User: How does a minibinder grip a surface where greasy side chains lie among charges and exposed backbone? The target is a potassium efflux protein from Enterobacteriaceae, possibly just one domain of it.

Target sequence: MTDTTTRLVIRLGVAYGSDLEKVRKVLLKAATEHPRVMHEPMPEVFFTAFGASTLDHELRLYVRELRDRSRTVDELNRTIDQLCREKRHQHCL

Starting binder: SNPNATDEKQAERIIAEIRANMSEKEIKKIFAEMQRILNSGLSPKEKKAQMDILMGEAAKKLPSKYSPPQMLYAFMILEQRMKKQQ

Structure prediction before any mutation:
Amino acid sequence: MTDTTTRLVIRLGVAYGSDLEKVRKVLLKAATEHPRVMHEPMPEVFFTAFGASTLDHELRLYVRELRDRSRTVDELNRTIDQLCREKRHQHCL
Amino acid sequence: SNPNATDEKQAERIIAEIRANMSEKEIKKIFAEMQRILNSGLSPKEKKAQMDILMGEAAKKLPSKYSPPQMLYAFMILEQRMKKQQ
Repeated sequence: MTDTTTRLVIRLGVAYGSDLEKVRKVLLKAATEHPRVMHEPMPEVFFTAFGASTLDHELRLYVRELRDRSRTVDELNRTIDQLCREKRHQHCL
Repeated sequence: SNPNATDEKQAERIIAEIRANMSEKEIKKIFAEMQRILNSGLSPKEKKAQMDILMGEAAKKLPSKYSPPQMLYAFMILEQRMKKQQ
């Protein structure tokens, strides 16, 4: 562990009726396949709330350096969006 | 540490407790009430309030203490699994 290791939280709301186990798989896939995301501590997915119109999740992970935070968040959001769109029958939202 | 957050392992533990402490009839009644709330004409805020009440009552049947969001997640996963068995 170093002081440069930085925890990130990516928030995703999915529609009611979404396949929740597939949602977890998509989020974990995006994180584990990203080159800047650390494999240890392992990425984790949490269900956090029954939201006003969504089922809210958090993807929690670490990157080695703080300066990579913003780019990594942007790239993960794009990957999650792409995975959801490419899997029409598995749309997250 | 986060009392409301539910990962996969926590969800599995809650599901196991549900199955050990509630009959299939009781579980299906919870599913029916969940669907009634979701399909109602209530506002999203009112639906959340009613869902929290339902999940709090269900949690009283379990030996461990779980929050309404934890209970809801477990019931939703369980319902989806049982539907896939049909």

Expert: It has to cover the nonpolar groups without stranding the polar ones. The structures and binding outcomes here all come from computer models of the complex, not from measurement.

The target offers F46, F47 and F50 on strands, L20, E21 and R24 on a helix, and a loop running from Y16 to D19. The starting binder lays its N-terminal loop along the strand at F46 and F47. Its helices 2 and 3 reach F50, and helix 4 stretches from there to L20 and the target's loop.

User: What does A5E+T6V do in the binder's N-terminal loop?

Expert: This step is expected to help. A5 touches only the target's F46, whereas E5 also reaches T48 and forms a salt bridge with R60. V6 keeps threonine's backbone hydrogen bonding to F47, packs against that ring, and adds a backbone hydrogen bond to R24. Either mutation could be responsible, and both are carried forward.

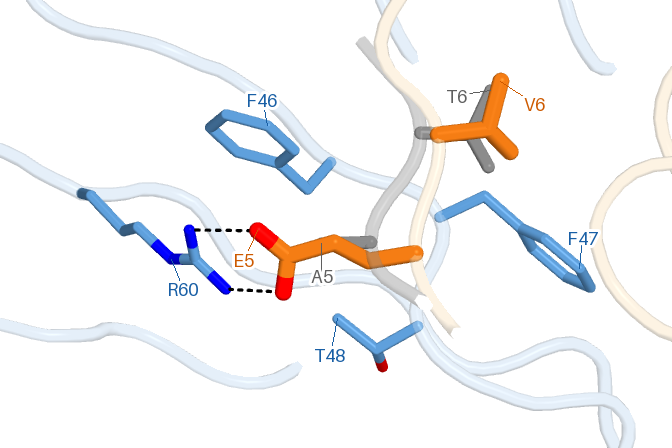
A5E+T6V beside the target's F46, F47, T48 and R60, with old side chains gray, new ones orange and target residues blue. In every panel, a dashed line is a polar contact in that particular model; a bond that most other predictions lack is treated as absent in the text.

User: And adding K48I+P69A, in helices 3 and 4?

Expert: The pair comes out ahead in the prediction. K48 rests on the target's F50, while I48 covers G51 and A52, a small-residue loop that plausibly suits a nonpolar partner. P69 only grazes F47, but A69 sits against F50, and the binder's M76 gains contact with Y16. The credit cannot be divided. The best design so far now carries these mutations along with A5E+T6V.

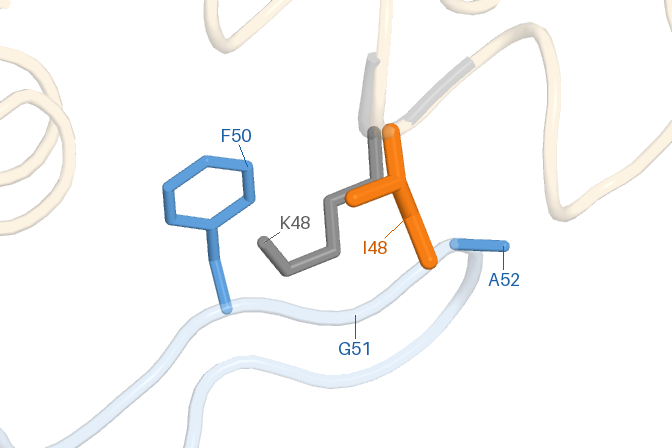
K48I with the target's F50, G51 and A52.

User: What about E5L+I77V?

Expert: Predicted binding is about the same, so the best design so far stands. L5 still lies on the target's F46 and T48 but cannot pair with R60. In helix 4, V77 touches L20 and E21 as isoleucine does. A salt bridge that the best design so far makes from its E8 to the target's R24 also disappears. Neither bridge looks indispensable.

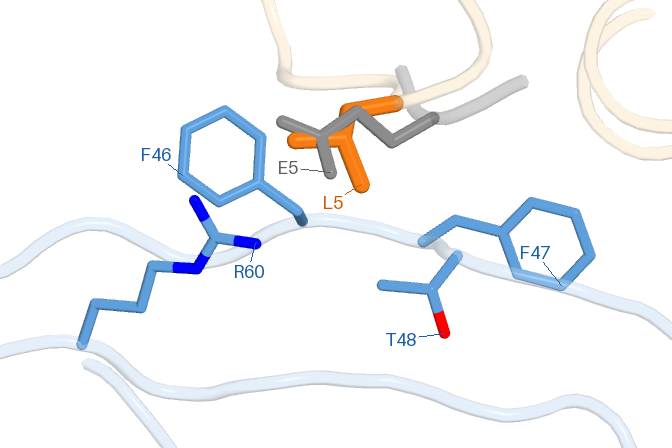
E5L with the target's F46, F47, T48 and R60.

User: How does I14M+I30V fare, in helices 1 and 2?

Expert: It comes out level in the prediction and is not kept. Neither position has a lasting contact with the target before or after, and both stay hydrophobic, which may explain the indifference.

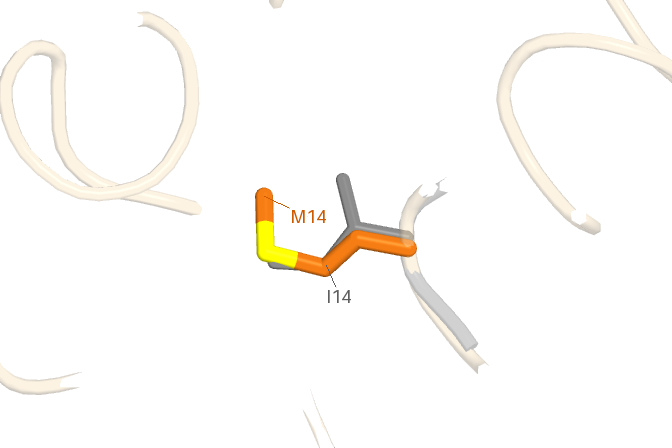
I14M, with no target residue close enough to draw.

User: What happens with Q80Y+K84L, near the end of helix 4?

Expert: That makes a poorer predicted binder. Q80 hydrogen-bonds to the backbone of the target's S18 and L20, while Y80 merely leans on S18 and D19. L84 gives up lysine's salt bridge with D19 and finds no replacement. The binder's L72 and Y73 gain packing elsewhere, but M76 leaves L20. This polar edge of the target probably needs polar partners.

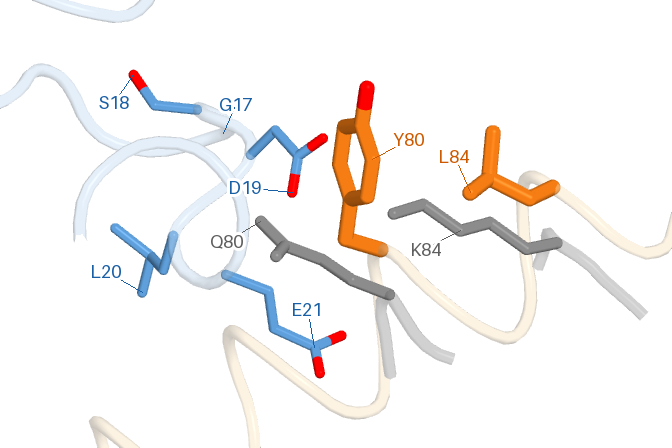
Q80Y+K84L beside the target's G17, S18, D19, L20 and E21.

User: And the binder mutations E24K+I77T?

Expert: They are expected to hurt badly. Binder position 24, in helix 2, stays clear of the target with either charge. T77 keeps isoleucine's contact with E21 but loses L20, as does neighbouring M76. The binder's E5 also leaves T48, and E8 loses its bridge to R24. Suspicion falls on position 77, though this step alone cannot settle it.

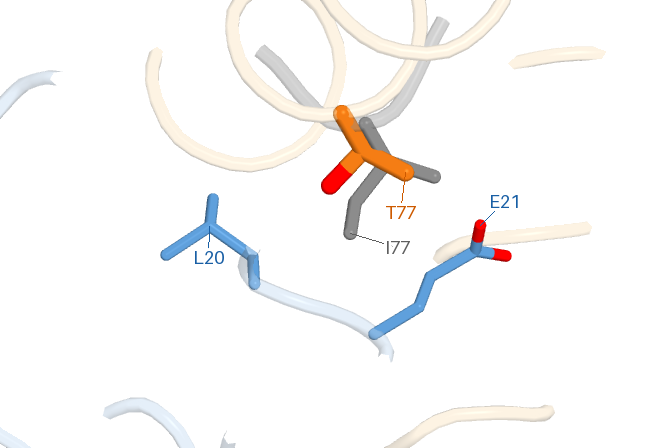
I77T with the target's L20 and E21.

User: What if I77T is paired differently, as S1P+I77T?

Expert: This also falls far behind in the prediction. Position 1, at the binder's tip, has no steady target contact as serine or proline. Again T77 and M76 let go of the target's L20, and the bridge from E8 to R24 breaks. The binder's V6 and Y73 pick up contacts with R24, while its E5 approaches the like-charged E58.

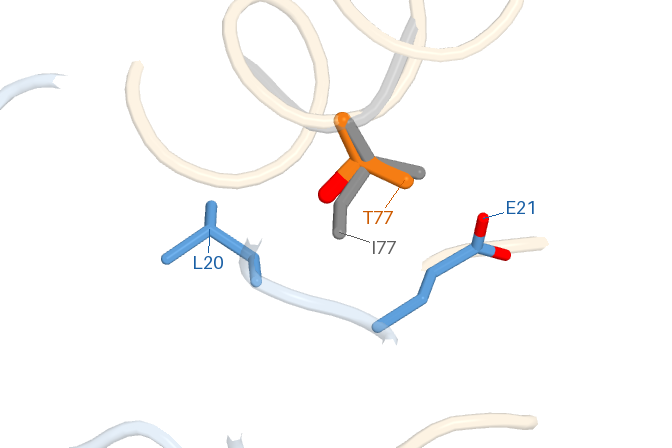
I77T beside the target's L20 and E21.

User: What does S1P+E24K do?

Expert: It is expected to make little difference, and is not adopted. Both positions remain away from the target, so I77T is the likely cause of the two preceding losses. Valine is about threonine's size and is tolerated at 77 alongside E5L. That suggests the trouble is putting a hydroxyl where the target's L20 needs hydrocarbon.

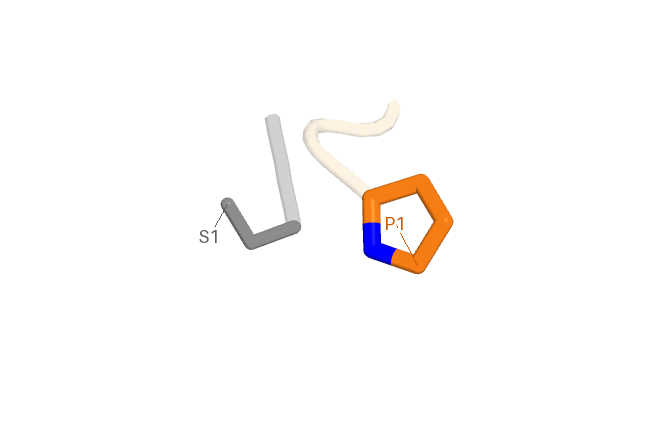
S1P, with no target residue near enough to show.

User: How about Q80N+K84D?

Expert: The result is a far poorer predicted binder, with no reliable placement on the target, so any explanation rests on the old contacts. Asparagine is shorter than glutamine and may not reach the backbone of the target's S18 and L20. Aspartate at 84 would replace attraction to D19 with repulsion.

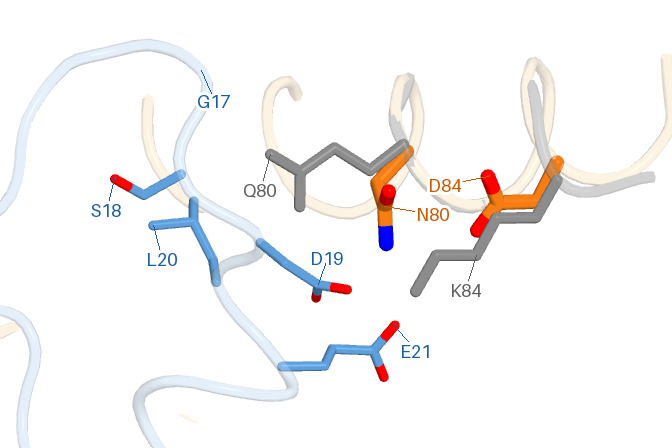
Q80N+K84D laid onto the earlier design's pose, with the target's G17, S18, D19, L20 and E21.

User: And E5K+Q80E?

Expert: A large loss is predicted, and the complex has no dependable arrangement. K5 would put a positive charge where E5 pairs with the target's R60. E80 keeps glutamine's length but cannot donate a side-chain hydrogen bond, and would bring negative charge near D19 and E21. Either could be at fault.

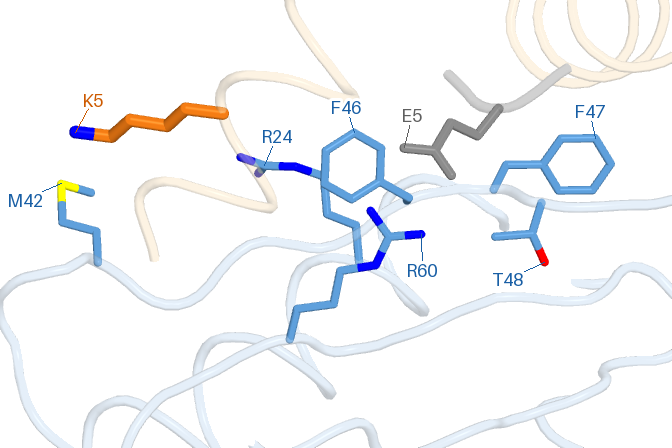
E5K laid onto the earlier design's pose, with the target's R24, M42, F46, F47, T48 and R60.

User: What comes of E8K+P68I, in helices 1 and 4?

Expert: It comes out behind in the prediction. K8 still lies against the target's R24, but a like charge replaces the salt bridge. P68 brushes F50, while I68 makes no lasting contact. The binder's A69 leaves F50, and I48 shifts onto it from G51 and A52. Repulsion, the altered packing or both may account for the loss.

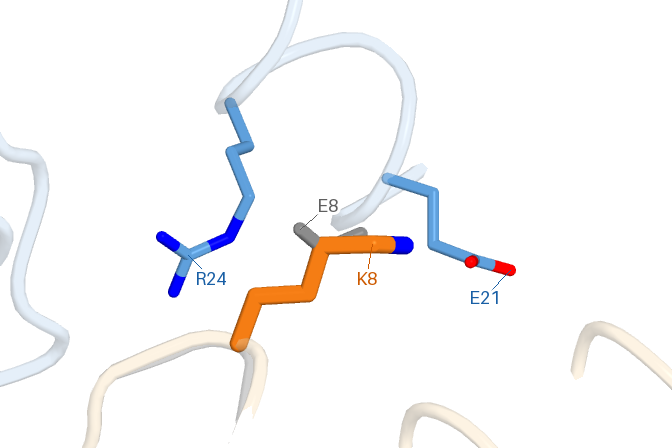
E8K with the target's E21 and R24.

User: What about V6L+L38V?

Expert: These are expected to hurt greatly, and the binder finds no convincing position. V6 pairs its backbone with the target's F47 and packs on the ring, an extended arrangement that may suit beta-branched valine better than leucine. L38, in helix 2, rests on Y16, which a shorter valine might not reach. Their effects cannot be separated here.

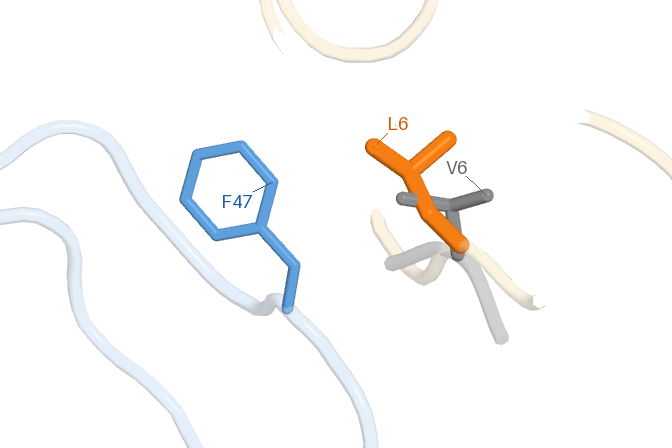
V6L beside the target's F47.

User: What do the helix 3 mutations I48Y+M51Y do?

Expert: They give a much poorer predicted binder. Y48 lies on the target's F50 and hydrogen-bonds to the backbone of F50 and G51, but gives up isoleucine's packing on G51 and A52. Y51 loses methionine's contact with F50. Farther off, the binder's E8 leaves R24 and M76 leaves L20. The bulky rings may displace the binder, despite the new hydrogen bonds.

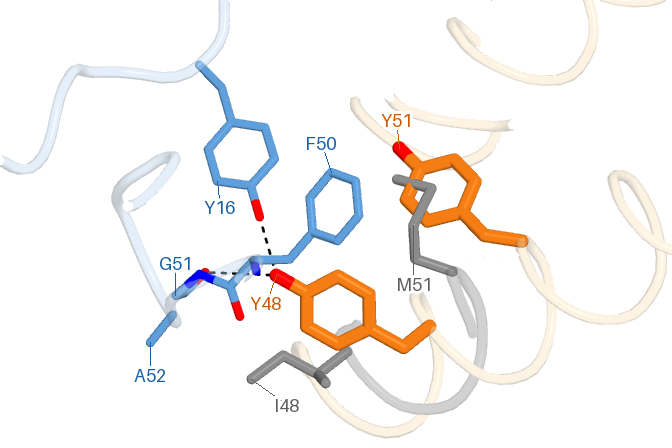
I48Y+M51Y with the target's Y16, F50, G51 and A52.

User: And E8Q+I48E?

Expert: The pair is expected to hurt. Q8 stays against the target's R24 without the salt bridge. E48 touches F50 and G51 but no longer A52, bringing a charge to a largely nonpolar patch. Since that bridge also vanishes in E5L+I77V without predicted cost, position 48 is the likelier cause, though it is not isolated.

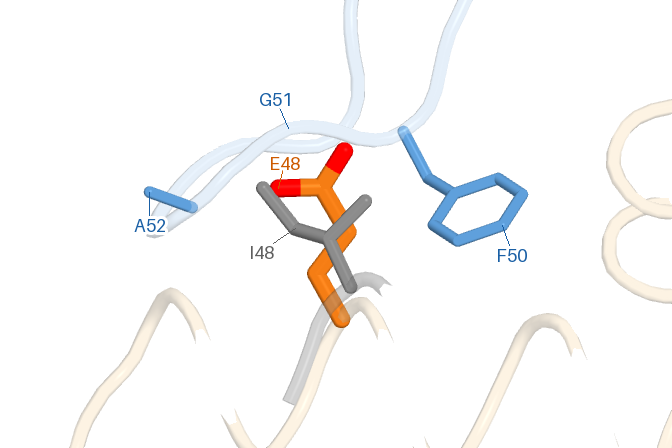
I48E with the target's F50, G51 and A52.

User: How does V6S+F31M turn out?

Expert: It lands far behind in the prediction. Position 31, in helix 2, has no steady target contact either way. S6 loses both packing and backbone pairing with the target's F47, and only skims E44. The binder's D7 now bonds to the F47 backbone, while E5 loses F46, T48 and R60. The loop appears to slip along the strand, perhaps for lack of valine's anchoring, although F31M could also affect the binder's fold.

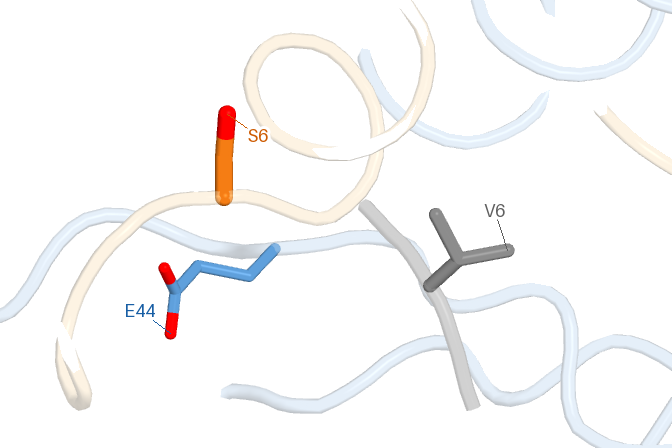
V6S with the old binder laid onto the new pose, beside the target's E44.

User: What about E5K+L38N?

Expert: This is a far poorer predicted binder, and its placement is too uncertain to read contacts from. N38 would offer a polar amide where leucine packs on the target's Y16, and K5 would again face R60. With leucine tolerated at 5, an opposing positive charge may matter more than a missing salt bridge, but E5K never appears alone.

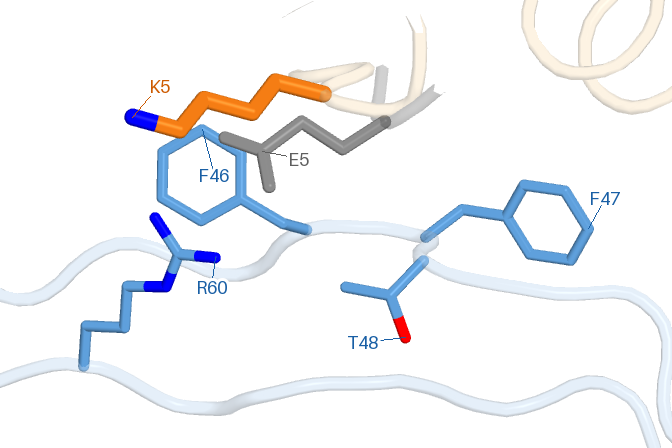
E5K with the target's F46, F47, T48 and R60.

User: And I48S+I77V?

Expert: It is expected to hurt considerably. S48 gives up the target's G51 and A52 and hardly reaches F50, while V77 retains L20 and E21. The binder's E8 loses its bridge to R24, and E5 nears the target's E58. I77V is tolerated in its other pairing, so the small, polar serine is the probable cause.

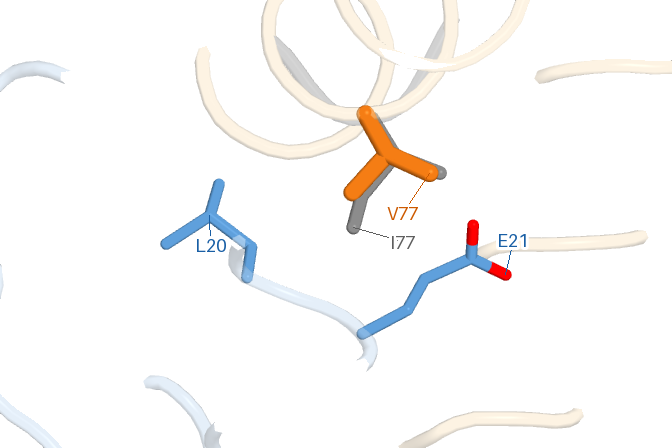
I77V with the target's L20 and E21.

User: What happens with N2S+V6L in the N-terminal loop?

Expert: The variant comes out well behind in the prediction, by a large margin. Position 2 has no steady contact before or after, and L6 keeps both backbone pairing and packing with the target's F47, so local contacts do not explain it. Elsewhere, the binder's E8 leaves R24, M76 leaves L20, and Y73 engages H57. Leucine may shift the whole binder, which would fit the outcome of V6L+L38V too.

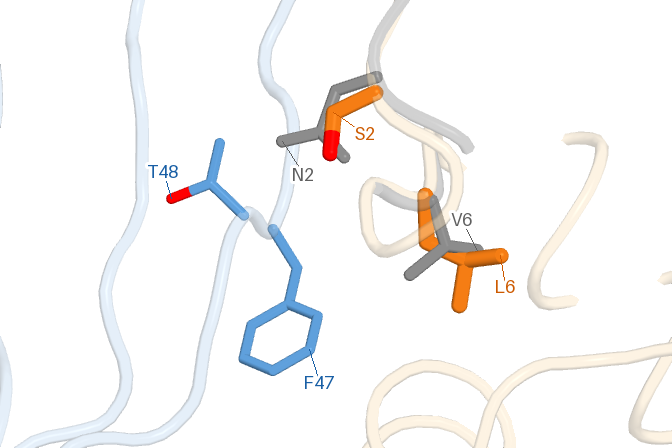
N2S+V6L with the target's F47 and T48.

User: What does D7F+L38G do?

Expert: It is expected to hurt severely, with no trustworthy pose. The loop residue D7 packs on the target's F46 near the like-charged E44. Phenylalanine would remove that repulsion but add considerable bulk. Glycine at 38 removes the side chain that meets Y16 and may destabilize helix 2. Either could contribute.

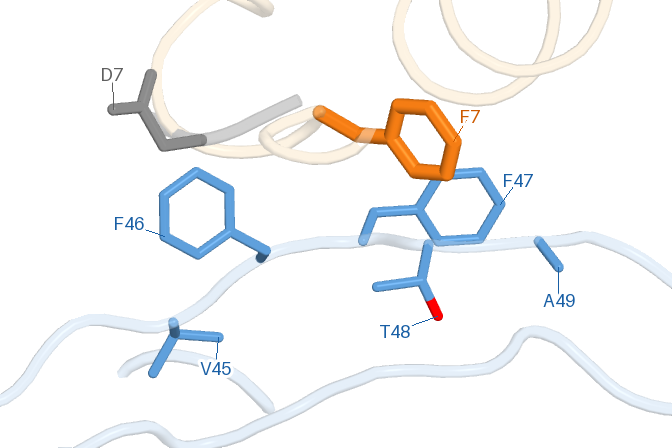
D7F laid onto the earlier design's pose, with the target's V45, F46, F47, T48 and A49.

User: Which design is best overall?

Expert: The one carrying A5E+T6V+K48I+P69A. It is a far better predicted binder than the start, and its interface is modelled with confidence.

Final sequence: SNPNEVDEKQAERIIAEIRANMSEKEIKKIFAEMQRILNSGLSPKEKIAQMDILMGEAAKKLPSKYSPAQMLYAFMILEQRMKKQQ

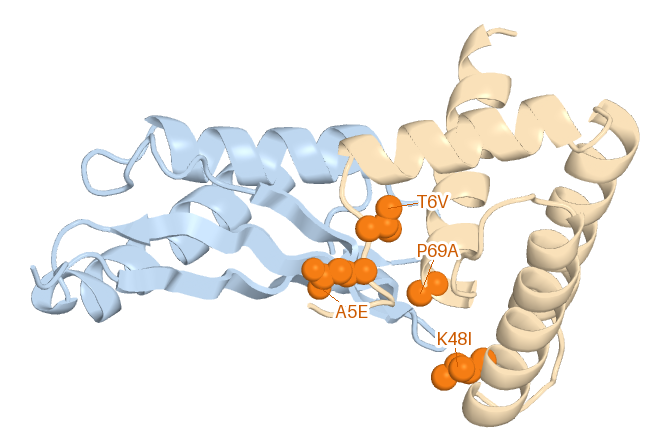
The whole final complex, target pale blue and binder pale orange, with side chains that differ from the start as orange spheres.

User: So what does this target want from a binder?

Expert: The predictions favor a loop paired with the target's strand, hydrophobic cover across the middle, and matched polar groups at the rim. Since the mutations come in pairs, single-position preferences are inferences.

In the binder's loop, they favor valine at 6 against the target's F47, over leucine or serine. Position 5 accepts glutamate or leucine over F46 and T48, while lysine near R60 appears only in much poorer predicted binders. Nearby, E8 complements R24, though that bridge seems optional.

Around the target's F50, G51 and A52, they favor isoleucine at binder position 48, supported by M51, A69 and L72, over small polar, charged or bulky aromatic replacements. L38 on the target's Y16 is best retained, although it is never changed alone. The target's L20 is covered by the binder's Y73, M76 and I77, and position 77 tolerates valine but apparently not threonine.

At the rim, the predictions favor keeping the binder's Q80 for the backbone of S18 and L20, with R81 and K84 facing the target's E21 and D19. Avoid acidic or hydrophobic replacements at 80 and 84, and avoid shortening the glutamine.